# Fitting a helical minibinder to creatininase

This site on creatininase from Oscillospiraceae asks a binder to cover a hydrophobic helical patch, accommodate neighbouring charges of both signs, and meet a loop rich in aromatic rings. Nothing here is measured: structures and outcomes alike are computed predictions.

Target: MNKGAAAPLFICNQEGVRPMLKPINQMSWLEVDALDRSRLAYVLPVGSTEQHGRHLPVGTDDLILQTSLDGLEKHLKTENTFLRLPTLHYGNSFEHLDFPGTVTLRTATMLAFVEDLMMCMQRHQVKYLVIVNSHGGNAPVFHAMAQEWGQRFGIRVFNIDYFGSNFFQDAQPLLQTAINQDIHGGEIETAYLQYALPQTVKADFIRPENDVFVELKNYYYGWLTRDLAPGSGLLGGASRSTLETGEKLFRYVQDKLAGYFHAFDKELNDARK

Starting binder: MTEVERLMEEAREKMPDSDMGYYFQLRNLENAAKSLSPDLRRRVEKGLENYLRRLIRRIEAEQRRRR

In silico complex, binder last:
């Protein structure tokens, strides 16, 4: 029967609203059940809780995820529904564990979480998962396991990684810091949050003497931030950040995300043919 | 030398300097796998092998396009 909530949904659809990045945590099970499973993908945002130098909050990865995904819905024009799951706020952060506020998961815990999610997806015949990851330490395990998950659960995995990938490779002209030296809490993350959520940035601690630039060696299994940047925990060019760079990075992230979701939308459409 | 170790060395040799941060994250996973239960270790190591083969082919294809 028609209800007040149903009436607004009709109005939104008439104005060119498409099945897009909807937050599941604001839907009843009945509303989820009404979705067309053949046109449905789940989106799992994955961040971390870890030190980001003296000037950025331990929730930096989550805040970048939140602000980038929250702004995206109005830019998507998709035929399929991308249903946004609650964020996994913890990741693999062992390299930062010497700094208070860091909370890390073991690799086995991360695998178990995603596989429990996939078990639920399997039960409900949801066949597509997009993992949107904002922390470089998380990326390898998701990349390594995607094929097995497809075989084991029948769920196709799409990966978007802000870090641990080439996501920012085309952003180099916006930056003063070489991307391969902007490793943690550097110019990218500082500029982005100064623009998107300035109240979370501790600007008094953005200082040139806190910038640490290192060349990582391939023979260091399990390098630790305490050995590379024991003072600040910062590995990059945070003091080079500007509000102008932050605005451009925000738009860059929006454009990249929209491109990925439109490409995934096409993949889902093609798979039905 | 395990197949993962061989593929990690090949990736290191071929990977552009701009990607070395990710290379170190892949080595962190390789090392972390050694502490997993035997069954989970086998699964993660196989996944890493398969991913590394695809990564190396992608790097080689990119290098050919630049010629």

The binder has 67 residues and carries all the mutations; every higher residue number belongs to the target. Each mutant is compared with the working design, the best so far.

## 1. S18Y/M20Q/Y22N/L36V

Binder Y22, on helix 2, lies against target P140 and G164 and hydrogen-bonds to H143. L36 meets T107 and A108, S18 grazes N180, and M20 lacks a steady partner. Predicted binding goes down sharply, leaving no reliable pose. Losing the Y22 ring is one plausible cause.

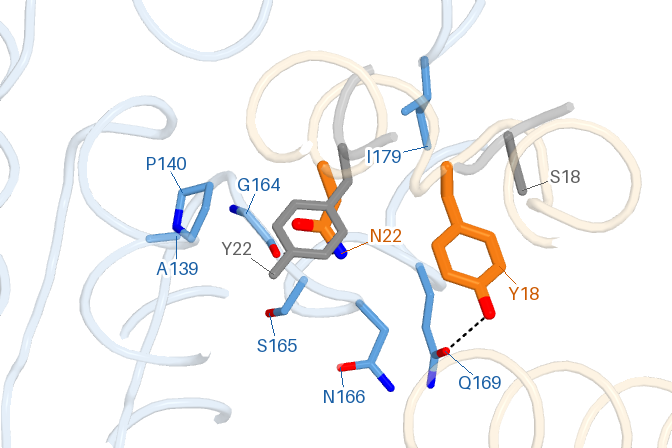
Y22N and S18Y near target P140, G164 and Q169, with old side chains gray, new ones orange and target residues blue. Each close-up shows one of several predicted models, with close polar atoms joined by dashes; the text follows the consensus of the predictions, so the two can differ.

## 2. F24L/Q25S/A32Q/L40I

On helix 2, F24 contacts target L216–N218 and W223, Q25 meets G136, G137 and P140, and A32 brushes T107. On helix 3, L40 covers A108 and L111. With these mutations, the binder is predicted to be tighter and becomes the working design. L24 meets L216, Y220 and W223, S25 keeps P140, I40 skims L111, and Q32 hydrogen-bonds to N92 and T107. Reduced bulk and added polar pairing may both help.

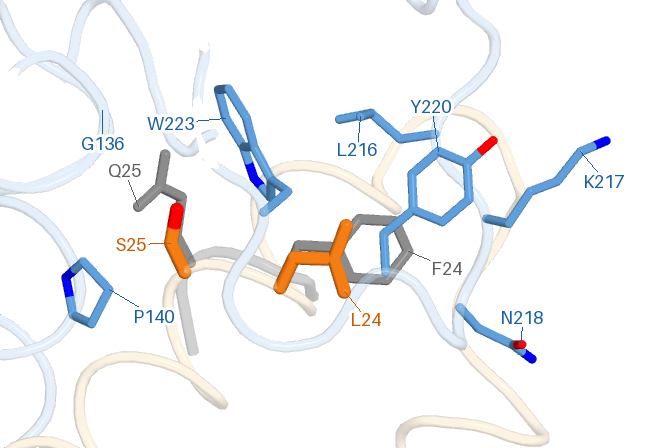
F24L and Q25S beside target P140, L216, Y220 and W223.

## 3. D17A/L24F/L36P/R43K

R43, on helix 3, forms salt bridges with target E115 and E148. D17 sits near E215, L24 against the aromatic loop, and L36 against A108. Modelled binding drops steeply, with no dependable placement. Lysine may not span both carboxylates as arginine does, and proline may distort the binder's loop.

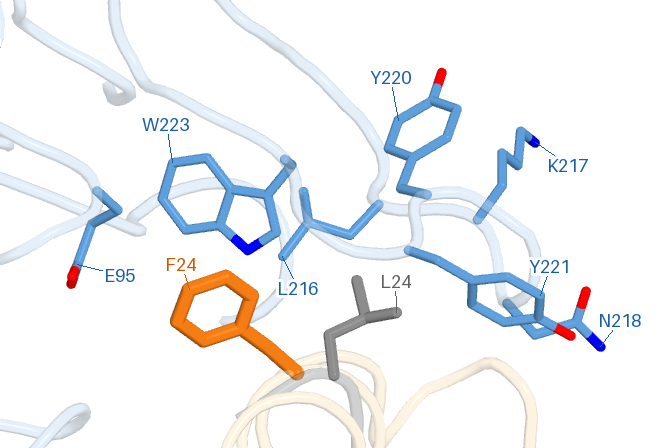
L24F, overlaid on the earlier pose, near target L216, Y220 and W223.

## 4. M15A/L24Q/R41Q/Y51F

L24 touches target L216, Y220 and W223, while Y51, on helix 3, hydrogen-bonds to H143. M15 and R41 have no regular partners. Computed binding falls far, and the pose is uncertain. A polar amide among hydrophobic neighbours, or the missing hydroxyl, could be responsible.

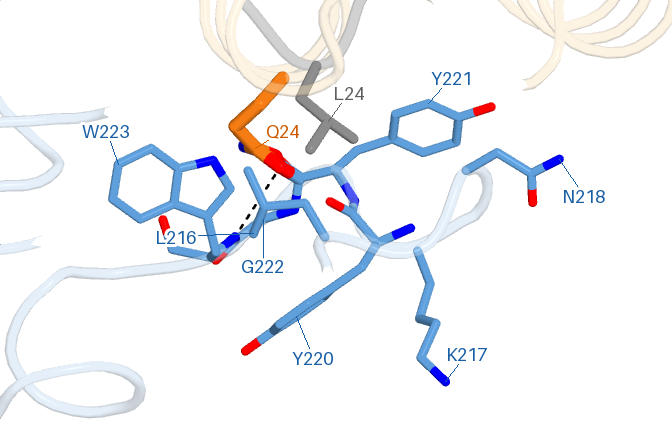
L24Q among target L216, Y220 and W223.

## 5. R12A

R12 reaches from helix 1 to target N218 and hydrogen-bonds to Y221. Once R12A is introduced, the binder is predicted to be much weaker. A12 makes no lasting contact, and binder Y22 loses P140. The long polar side chain probably steadies the wider interface.

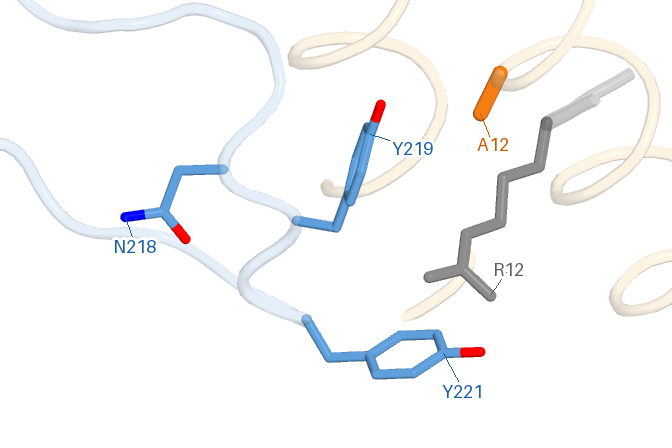
R12A beside target N218, Y219 and Y221.

## 6. Y22Q/R43H/V44E/G47A

Y22 engages target P140 and H143, R43 pairs with E115 and E148, V44 touches M145, and G47 grazes A144. Binding drops heavily in the model, which finds no convincing pose. Removing the ring and salt bridges while adding an acid near target glutamates is a likely explanation.

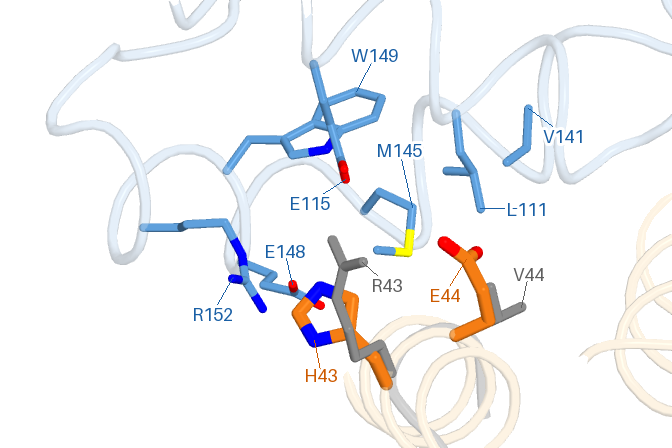
R43H and V44E, overlaid on the earlier pose, near target E115, M145 and E148.

## 7. D17P/I40K/R43I/R54H

D17 lies near target E215, I40 skims L111, R43 bridges the glutamates, and R54 hydrogen-bonds to Q147. Expected binding goes down greatly, without a trustworthy pose. Isoleucine cannot form salt bridges, making R43I a suspect.

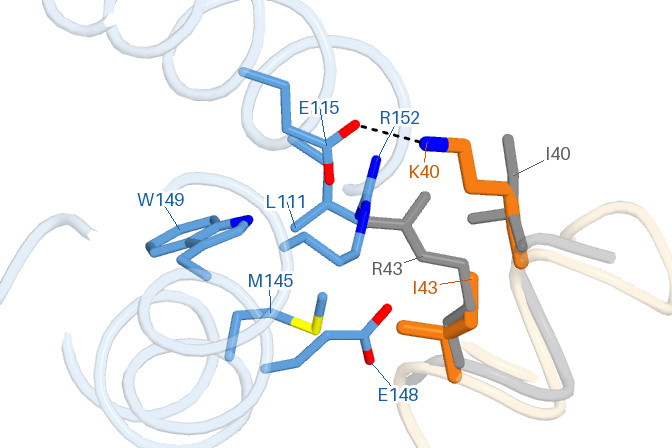
R43I and I40K near target L111, E115 and E148.

## 8. M20L/R27L/R43H/R54N

On helix 2, M20 rests along target L216–N218 and R27 against Y221; R43 holds the glutamates and R54 holds Q147. The mutant is a weaker binder in the prediction. The pose shifts: L27 spreads across the aromatic loop, L20 keeps only L216, H43 hydrogen-bonds to E148, and N54 disengages. The new packing apparently cannot offset the lost polar interactions.

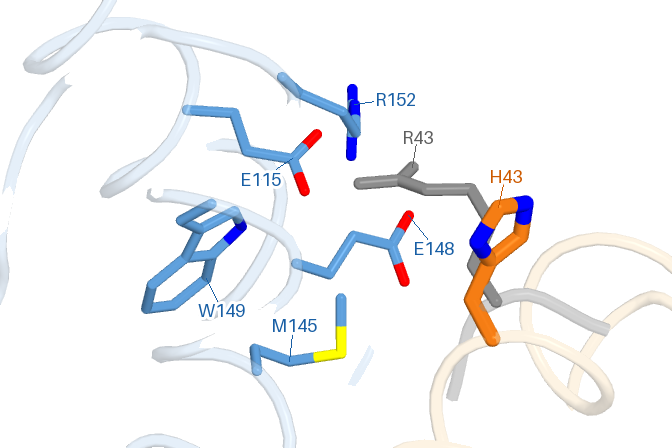
R43H facing target E115, E148 and R152.

## 9. Q32L/I40N/R43D/Y51F

Q32 hydrogen-bonds to target N92 and T107, and Y51 to H143; I40 brushes L111, and R43 pairs with the glutamates. Modelled binding plunges, and no clear pose emerges. D43 would probably repel the acids that arginine attracts.

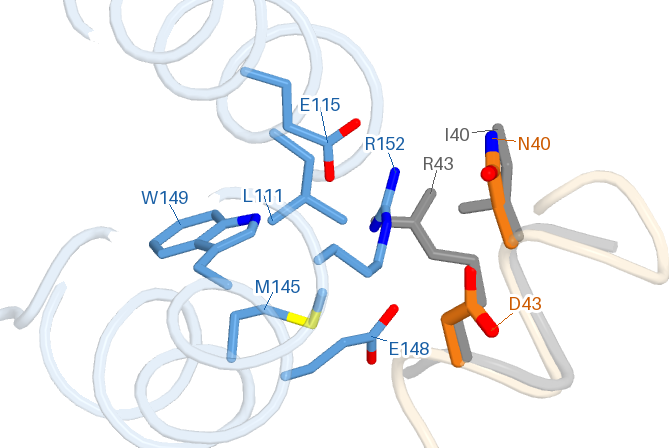
R43D and I40N near target L111, E115 and E148.

## 10. R12H/G21A/Q32N/Y51H

R12 hydrogen-bonds to target Y221, Q32 to N92 and T107, and Y51 to H143; G21 grazes L216. Predicted binding stays about the same, so the working design stands. H12 bonds to the K217 backbone and touches Y220, A21 still grazes L216, and N32 and H51 keep contact without hydrogen bonds. Unlike alanine, histidine at 12 seems to preserve a hold on the loop.

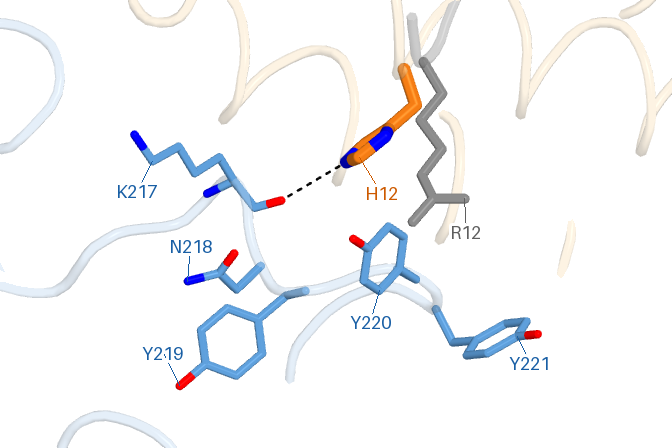
R12H beside target K217, Y220 and Y221.

## 11. N28A

N28, on helix 2, only brushes target N92. With N28A, the binder is expected to be weaker. A28 has no steady partner, but losing so faint a contact does not readily explain the result.

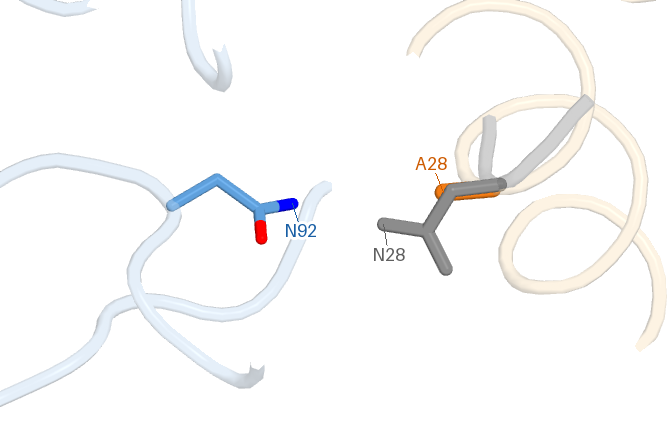
N28A near target N92.

## 12. L36E

L36, in the loop before helix 3, rests on target A108. Binding rises in the model, and L36E joins the working design. E36 hydrogen-bonds to the backbone of T107 and A108, while binder Q32 gives up T107. These target residues begin a helix, where exposed backbone NH groups likely favor a carboxylate.

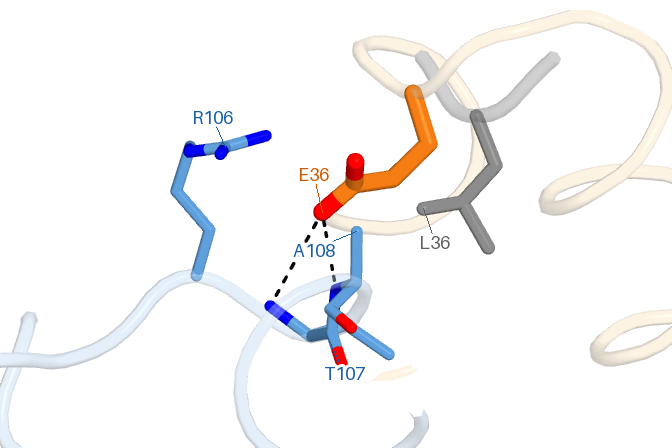
L36E beside target R106, T107 and A108.

## 13. D19E

D19, in the loop before helix 2, makes no sustained target contact. Computed binding stays put, and the mutation is not kept. E19 is equally unengaged, which presumably explains the indifference.

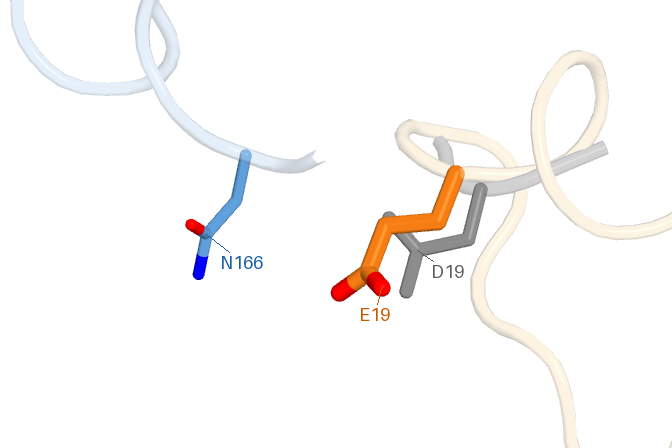
D19E with target N166.

## 14. S25E/R43V/L48F/Y51F

S25 touches target P140, R43 the glutamates, L48 A144, and Y51 H143. The mutated binder is predicted to be far weaker and cannot be placed reliably. Lost salt bridges and crowding at A144 are possible causes.

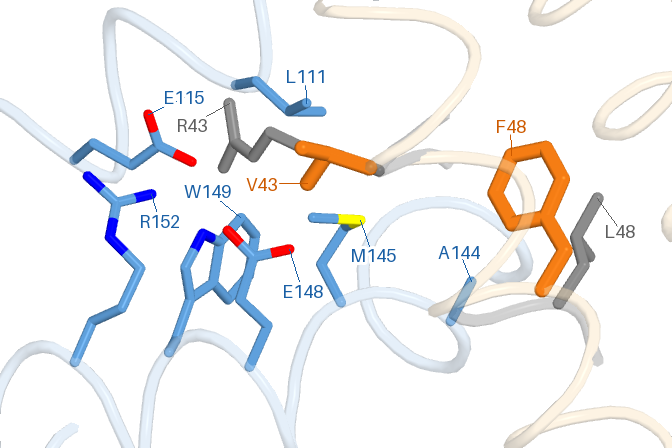
R43V and L48F, overlaid on the earlier pose, near target E115, A144 and E148.

## 15. D17P/G21A/E30Q/L48M

G21 skims target L216 and L48 contacts A144; D17 and E30 currently lack steady partners. Modelled binding rises, and all four mutations enter the working design. P17, A21 and M48 lightly touch N180, L216 and A144 respectively, and Q30 remains free. Binder N28 and N31 gain hydrogen bonds to the backbone of W223 and Y221. The benefit may be indirect, perhaps through a stiffer binder.

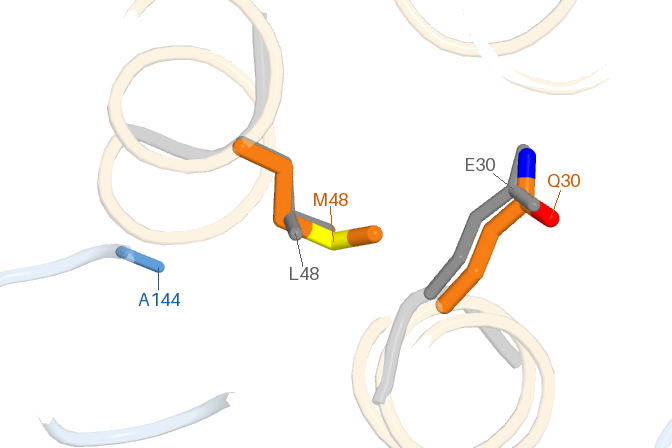
L48M and E30Q with target A144.

## 16. L24F/S25Q/Q32S/Y51H

L24 meets target L216, Y220 and G222, and S25 meets P140; Q32 hydrogen-bonds to N92, and Y51 to H143. Predicted binding goes down. F24 and Q25 broaden their contacts, with Q25 bonding to E95, while S32 switches to T107 and H51 loses the hydrogen bond. Binder R12 and M20 lose loop interactions, suggesting that added bulk displaces neighbours.

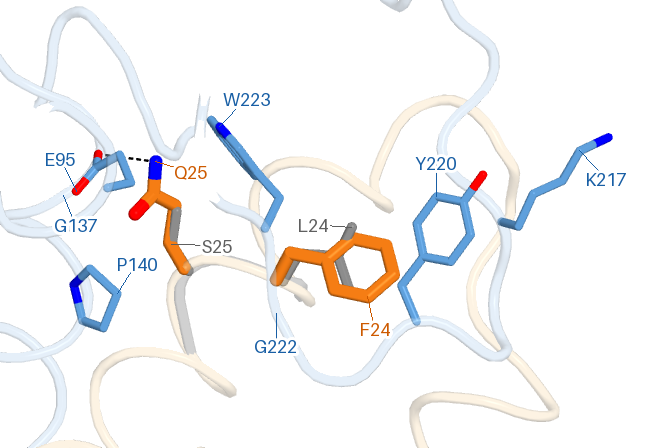
L24F and S25Q among target E95, P140, Y220 and W223.

## 17. Y23S/S25Y/E36V/Y51T

Y23 grazes target N218, S25 touches P140, E36 bonds to T107 and A108, and Y51 to H143. The binder becomes much weaker in the prediction, with no settled pose. Valine cannot cap the target helix, and tyrosine may be too large at 25.

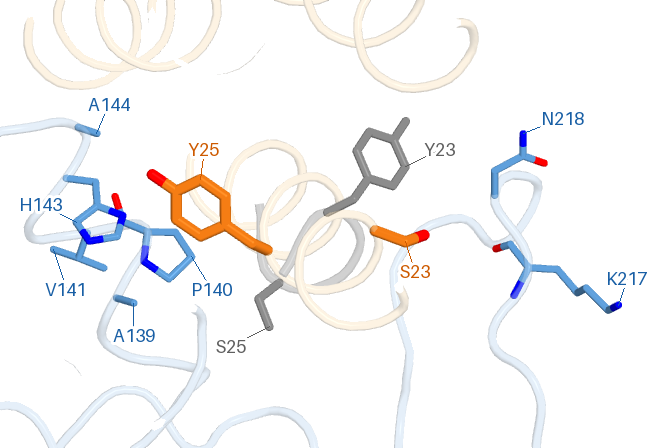
S25Y and Y23S, overlaid on the earlier pose, near target P140 and N218.

## 18. M20V/S25M/L26F/R43I

M20 lines target L216–N218, S25 and L26 meet P140, and R43 bridges the glutamates. Computed binding drops severely, leaving the placement unresolved. Crowding at P140 may compound the missing salt bridges.

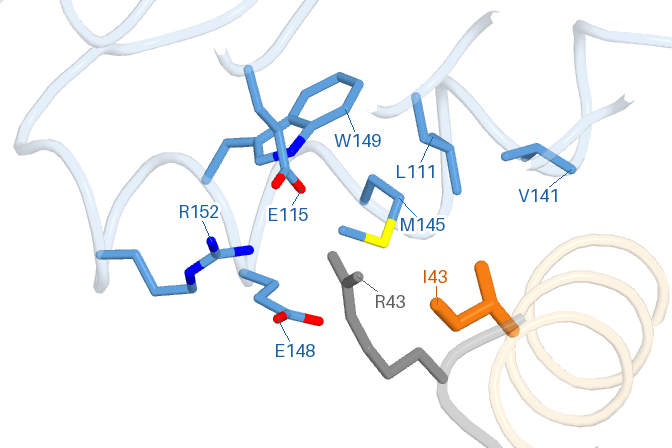
R43I near target E115, M145 and E148.

## What the predictions favor

Mutant 15 is the best overall, predicted to bind far better than the start. It carries D17P/G21A/F24L/Q25S/E30Q/A32Q/L36E/L40I/L48M.

Final binder: MTEVERLMEEAREKMPPSDMAYYLSLRNLQNQAKSESPDIRRRVEKGMENYLRRLIRRIEAEQRRRR

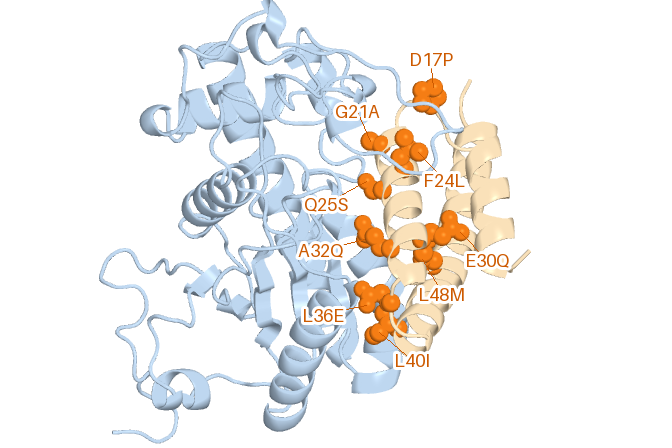
The final complex, with the target pale blue, the binder pale orange and side chains that differ from the start as orange spheres.

Single mutations give the firmest guidance. The predictions favor glutamate at binder position 36 for the backbone of target T107 and A108, asparagine over alanine at 28, and a polar side chain at 12 long enough to reach the aromatic loop.

They also appear to favor arginine at 43, between target E115 and E148. Every mutant replacing it fares worse, even with lysine, although none changes it alone.

On helix 2, the favored design covers target P140 with Y22, a small S25, and hydrophobic L26 and L29. M20 and L24 lie against the aromatic loop, and Q32 bonds to N92. From helix 3, Y51 and R54 hydrogen-bond to H143 and Q147, though histidine at 51 is tolerated in one combination.

The combined mutants argue, less directly, against bulk at 24 and 25, a polar residue at 24, and removing the ring at 22. Extra contacts alone do not ensure tighter predicted binding.